The target was the bacterial ribosomal protein S18-alanine N-acetyltransferase: MRLTDLPAVYAIELASFTTPWPPHAYRSELETNRMATYLVVRAADELVGYAGMWVMVDEAHITTFAVHPAWRRRRVGERLLLALLDLALERRAREATLEVRLSNLPARRLYEKYGFRPVGIRPNYYSDDREDALIMTTETLDSARMAERIERLRAELATLQAHGTAGSQPVRAGDEPDRPRDQPHPPGAGPGP

The starting design was a 63-residue minibinder: MSYRFKKFLNILKRKIEQYSEYMRKRGRDRVDYSITVTVDSEGYVHLTLTLDGEVYTVIVEKV

Co-folded model of the target and the binder:
Amino acid sequence: MRLTDLPAVYAIELASFTTPWPPHAYRSELETNRMATYLVVRAADELVGYAGMWVMVDEAHITTFAVHPAWRRRRVGERLLLALLDLALERRAREATLEVRLSNLPARRLYEKYGFRPVGIRPNYYSDDREDALIMTTETLDSARMAERIERLRAELATLQAHGTAGSQPVRAGDEPDRPRDQPHPPGAGPGP
Amino acid sequence: MSYRFKKFLNILKRKIEQYSEYMRKRGRDRVDYSITVTVDSEGYVHLTLTLDGEVYTVIVEKV
Repeated sequence: MRLTDLPAVYAIELASFTTPWPPHAYRSELETNRMATYLVVRAADELVGYAGMWVMVDEAHITTFAVHPAWRRRRVGERLLLALLDLALERRAREATLEVRLSNLPARRLYEKYGFRPVGIRPNYYSDDREDALIMTTETLDSARMAERIERLRAELATLQAHGTAGSQPVRAGDEPDRPRDQPHPPGAGPGP
Repeated sequence: MSYRFKKFLNILKRKIEQYSEYMRKRGRDRVDYSITVTVDSEGYVHLTLTLDGEVYTVIVEKV
């Protein structure tokens, strides 16, 4: 994610969240937050999704995750989540964690597919409707079980791309200071905001 | 108070816990920390963690 991406990021933010993050928050994160990593995904030159995480000692917390509404159900969220997990491993995180609306079954199914499990609830978490948040956390990211899951899911996505996912772009992960970062979330609101 | 405020406050508390455990394993019983909430002239709410002289700031909402 670059500063020039922010107009398109904020357009998706407004379409995806009832309580969008303030306009200057993404800029502040990109310029000042050394724990934060933000990824974008493009279909050709169109920004179609984004995600972010904070890596702290040995934990990656997914802070935001969104897919453009017109690009949902095209596995764009799976590509983004895969890139976040790869980058979390590269940054020596032992686990990844997030919050998600209890009612967001599509997002919960995606996270379960990628090795997240329910570990708790935050009561009255969401400001718009006071819905509870489900806390979901992976097992140890460098375990043999996680490595096997990730390799299988990566191979599945590569096969779909080879057989005619036209216009999809490869996800970029973990570029050094002047490179954009990619990948969004499938249907429903991201883990939060 | 927005859910983003609650979200990032919980993340910052988790960072203090993890860092304190990391430092305790290295023979240090205490870490110096503070969490500060400020509102700027444009109405943006900032959460700031100072942790052993390191500073982390996040904008969580607008008033």

The site on the target combined nonpolar side chains (Trp21, Met35, Trp54, Met56, Val57), acidic ones (Glu13, Asp58, Glu59), the basic Arg34 and Arg122, and a loop from Asn124 to Ser127. Nothing was measured experimentally; all structures and binding effects were computational predictions. Each mutant was built on and compared with the reference, meaning the best design so far.

## Mutant 1: Lys15Phe

Lys15, in the binder's first helix, became phenylalanine. Its original contacts were unknown because the starting design could not be placed reliably on the target. The mutant was far superior by the score and became the reference. Phe15 lay against target Met35, Met56 and Val57, a greasy patch that probably suited an aromatic ring much better than a charge.

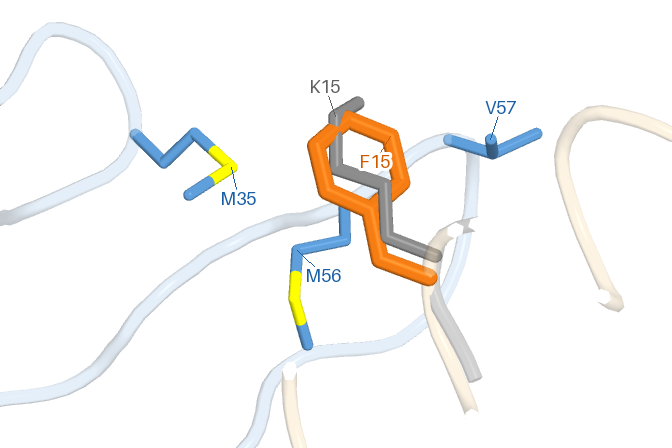
Lys15Phe is shown with the old side chain gray, the new one orange, and target Met35, Met56 and Val57 blue. In every panel, a dashed line is a polar contact in that particular model; the description keeps to bonds found in a majority of the models.

## Mutant 2: Lys7Leu and Gln18Lys

In the same helix, Lys7 had touched target Thr63 and hydrogen-bonded to its backbone, while Gln18 had rested on target Val57 and Glu59. With leucine at 7 and lysine at 18, the design was predicted to bind more tightly, and both mutations were kept. Leu7 contacted target His61 and Thr63, and its backbone hydrogen-bonded to target Tyr125. Lys18 stayed on target Val57 and formed a salt bridge with neighbouring Asp58. Either mutation could have supplied the gain.

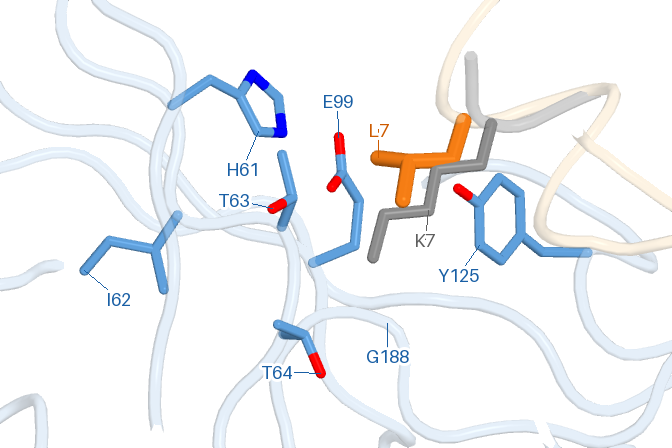
Lys7Leu is shown with target His61, Thr63 and Tyr125.

## Mutant 3: Phe8Arg

Arginine replaced the helix residue Phe8, which had sat among target Trp21, Trp54 and Thr63. Predicted binding was much weaker. Arg8 still reached both tryptophans but not Thr63, and binder Leu7 lost its packing. Putting a charge into this aromatic surrounding was probably costly.

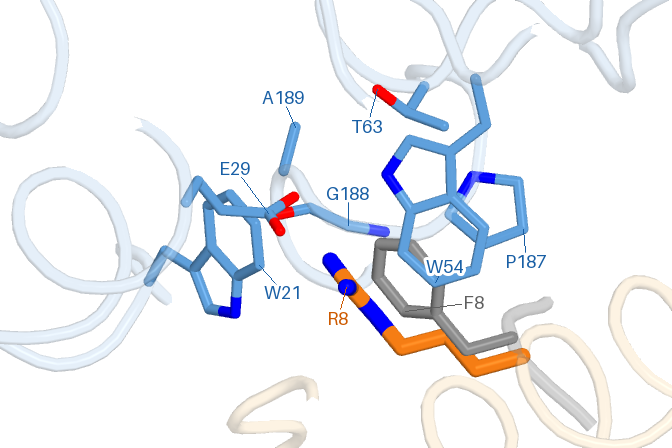
Phe8Arg is shown with target Trp21, Trp54 and Thr63.

## Mutant 4: Lys18Met

Binder Lys18, which touched target Val57 and paired with Asp58, became methionine. This was inferior by the score, so lysine stayed. Met18 spread over target Met56, Val57 and Glu59 but could not form the salt bridge, suggesting that a positive charge was worth more than extra packing at this acidic spot.

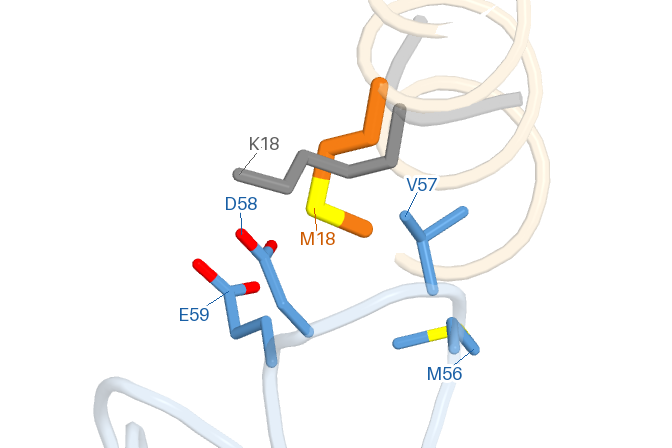
Lys18Met is shown with target Met56, Val57, Asp58 and Glu59.

## Mutant 5: Met1Leu

The binder's N-terminal Met1, whose backbone hydrogen-bonded to target Ser127, became leucine. Predicted binding hardly changed, and the reference stood. Leu1 only grazed Ser127, so that hydrogen bond apparently mattered little.

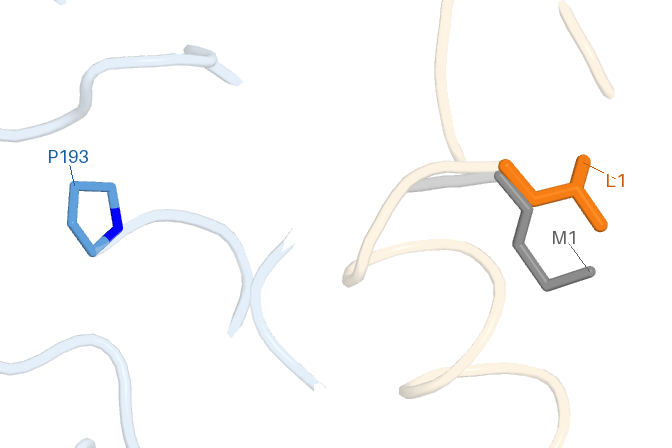
Met1Leu is shown with target Pro193.

## Mutant 6: Asn10Tyr and Leu12Ala

On the helix, Asn10 had touched target Arg122, and Leu12 had leaned on target Trp54. Changing them to tyrosine and alanine gave a design predicted to bind more weakly. Tyr10 kept Arg122 and added target His61, whereas Ala12 made no consistent contact. Lost packing against the tryptophan was a plausible cause, though neither mutation was tested alone.

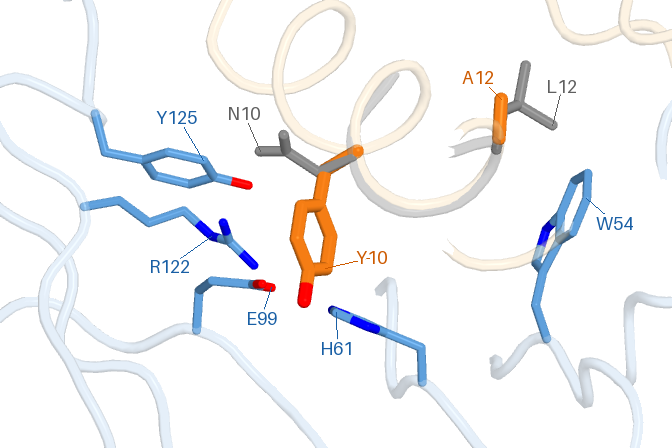
Asn10Tyr and Leu12Ala are shown with target Trp54, His61 and Arg122.

## Mutant 7: Arg4Asp and Glu54Asn

Helix residue Arg4 became aspartate, and Glu54, in the binder's third strand, became asparagine. On the target, Arg4 had formed a salt bridge with Glu13, hydrogen-bonded to the Thr19 backbone and lain against Trp21; Glu54 had paired with target Arg34. By the score, the mutant was far inferior. Asp4 merely brushed Trp21, Asn54 held Arg34 by a hydrogen bond, and binder Lys6 let go of target Tyr125. Reversing a charge near Glu13 probably hurt, but its share could not be separated.

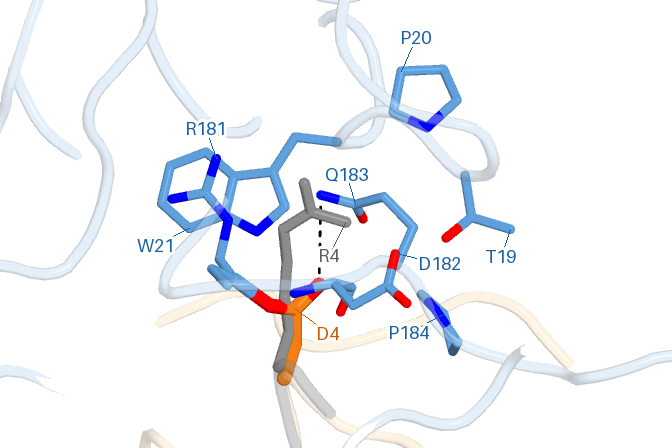
Arg4Asp is shown with target Thr19, Pro20 and Trp21.

## Mutant 8: Glu54Asp

Binder Glu54, the partner of target Arg34, was shortened to aspartate. The score was about level, and glutamate was retained. Asp54 made the same salt bridge, so either length of acid seemed to serve.

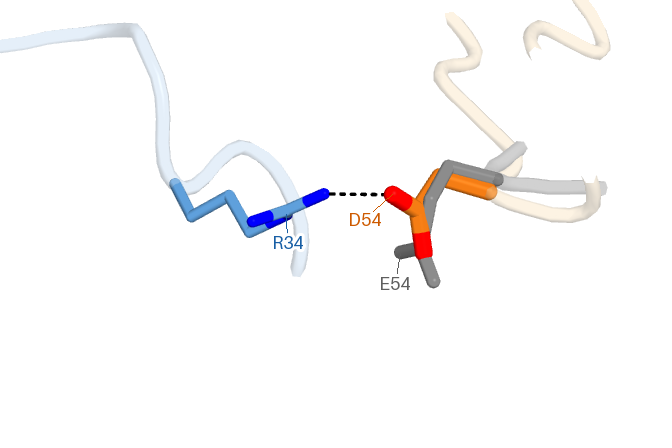
Glu54Asp is shown with target Arg34.

## Mutant 9: Glu54Asp and Val58Arg

The same shortening opposite target Arg34 was combined with arginine in place of Val58, a third-strand residue resting on target Trp54. This pair was predicted to bind much more weakly. Arg58 contacted target Trp21 and Trp54, with a salt bridge to Glu29 and a hydrogen bond to Tyr38, while binder Asp54 lost its partner. Since Glu54Asp alone had been neutral, the arginine was the likely cause, by itself or in combination. Its new polar bonds may not have repaid the cost of burying a charge.

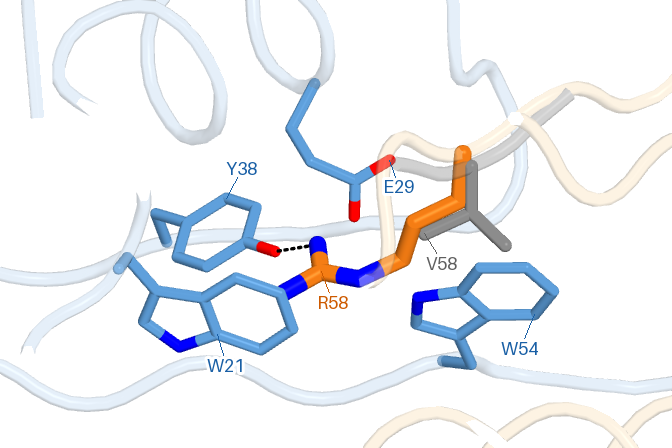
Val58Arg is shown with target Trp21, Glu29, Tyr38 and Trp54.

## Mutant 10: Phe8Ser

Serine removed the binder's Phe8 ring from target Trp21, Trp54 and Thr63. The result was far inferior by the score. Of those partners, Ser8 kept only Trp54. Together with Phe8Arg, this suggested that the position needed both bulk and nonpolar character.

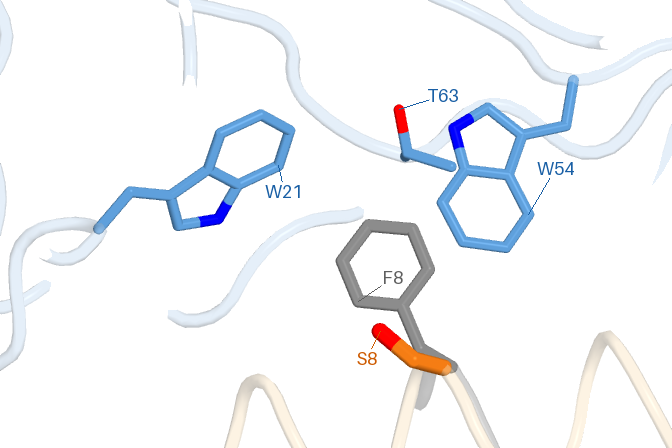
Phe8Ser is shown with target Trp21, Trp54 and Thr63.

## Mutant 11: Ile11Leu

Helix residue Ile11, nestled against target Trp54, Met56 and His61, became leucine. Tighter binding was predicted, making this the new reference. Leu11 had the same partners, and binder Leu7 and Asn10 actually lost some packing, so the contacts did not explain the gain. Leucine's greater preference for helices, or a better fit of its shape, may have helped.

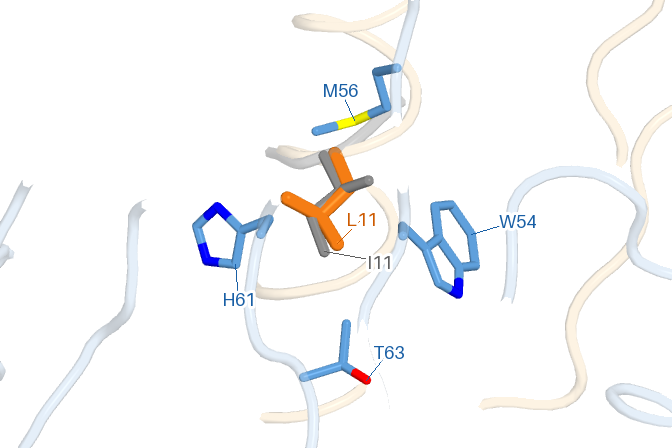
Ile11Leu is shown with target Trp54, Met56 and His61.

## Mutant 12: Tyr56Met

In the binder's third strand, methionine replaced Tyr56, which had lain on target Met35. The mutant was inferior by the score. The new methionine instead touched target Arg34 and shared a backbone hydrogen bond with it. The binder shifted, losing the Arg4 salt bridge and the Lys6 hydrogen bonds to target Asn124 and Tyr125. The ring may have helped hold the binder in position.

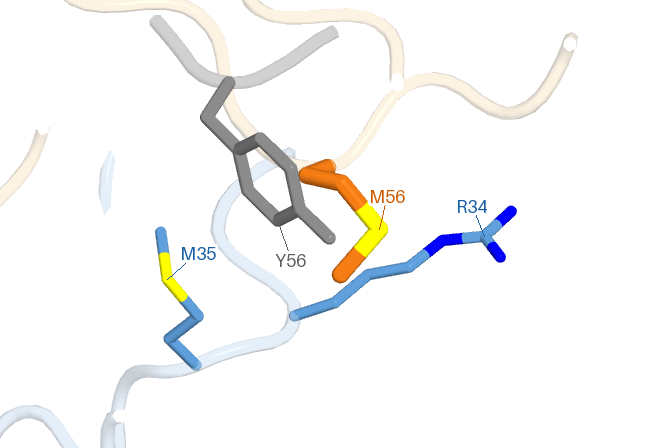
Tyr56Met is shown with target Arg34 and Met35.

## Mutant 13: Val60Met

Further along that strand, Val60 had scarcely reached target Trp21. Methionine there left predicted binding essentially unchanged and was not adopted. The Met60 backbone hydrogen-bonded to target His24, and gains elsewhere may have offset contacts lost by binder Arg4 and Lys6.

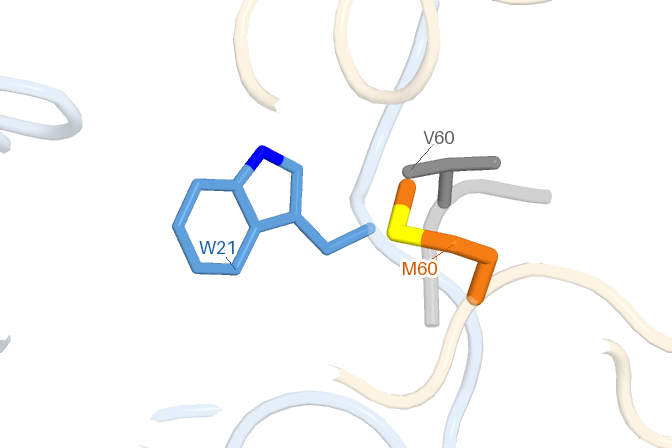
Val60Met is shown with target Trp21.

## Mutant 14: Leu11Tyr and Arg14Tyr

Tyrosines replaced two helix residues: Leu11, which contacted target Trp54, Met56 and His61, and Arg14, which formed a salt bridge with target Glu59. This design was far inferior by the score. It had no reliably modelled binding position, so new contacts could not be read. Crowding at 11 and loss of charge at 14 were both possible causes.

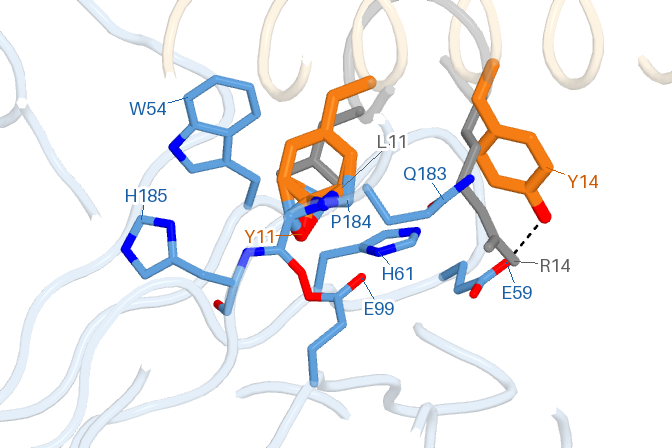
Leu11Tyr and Arg14Tyr are shown with target Trp54, Glu59 and His61.

## Mutant 15: Leu11Phe

Binder Leu11 alone, facing target Trp54, Met56 and His61, became phenylalanine. The mutant was predicted to bind far more weakly. Phe11 kept those partners, but binder Arg4 lost its salt bridge and Lys6 its hydrogen bonds, although Tyr3 and Leu7 gained contacts. The ring was probably too large to fit without disturbing the helix's seating.

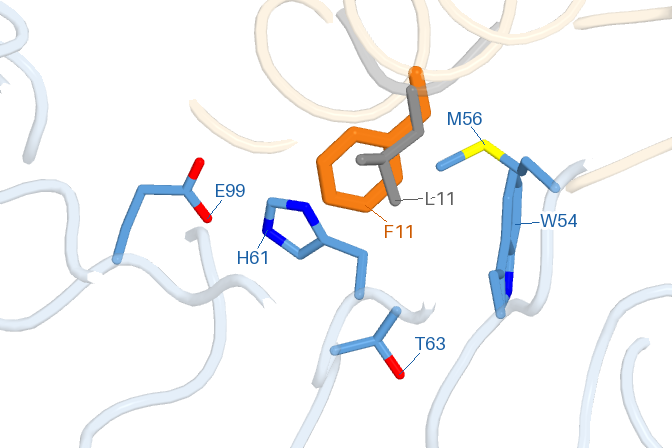
Leu11Phe is shown with target Trp54, Met56 and His61.

## Mutant 16: Asn10Glu

Binder Asn10, by now only in light contact with target Arg122, became glutamate. Predicted binding weakened, and the reference stood. Glu10 formed a salt bridge with Arg122, but binder Lys6 lost its hold on target Asn124 and Tyr125, apparently an unfavorable trade.

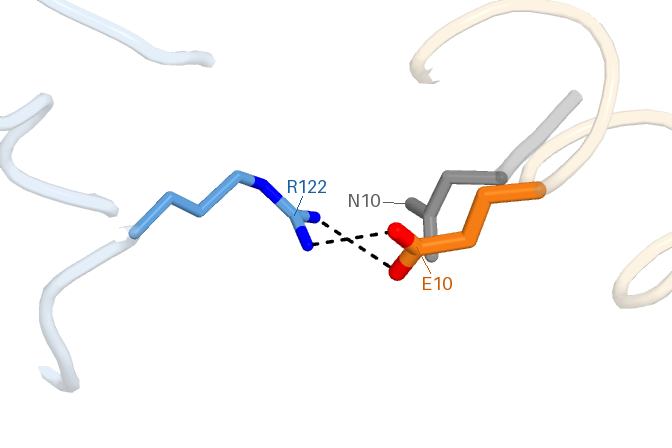
Asn10Glu is shown with target Arg122.

## What the predictions favored

The best design was mutant 11, which carried Lys7Leu, Ile11Leu, Lys15Phe and Gln18Lys: MSYRFKLFLNLLKRFIEKYSEYMRKRGRDRVDYSITVTVDSEGYVHLTLTLDGEVYTVIVEKV

It was far superior to the start by the score, and its interface was modelled with confidence.

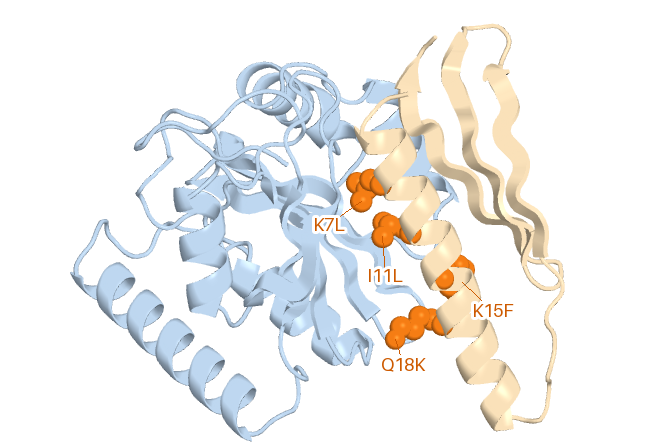
The whole final complex is shown with the target pale blue, the binder pale orange and side chains that differ from the start as orange spheres.

The predictions favored a nonpolar helix face: Phe8 against target Trp21 and Trp54, Phe15 against target Met35, Met56 and Val57, and leucine at 11 in preference to isoleucine or an aromatic ring. Binder Leu12, Tyr56 and Val58 extended this packing, whereas Leu7 ended without a steady contact. Around that core, positive side chains at 4, 14 and 18 met target Glu13, Glu59 and Asp58, respectively, with the cleanest evidence at 18, and binder Lys6 held the backbone of target Asn124 and Tyr125.

Binder positions 1, 54 and 60 tolerated conservative single changes. The predictions disfavored charged or small polar residues at 8, lysine at 15, rings at 11, methionine at 18 or 56, glutamate at 10, and probably aspartate at 4 and arginine at 58. An added salt bridge did not by itself mean tighter predicted binding.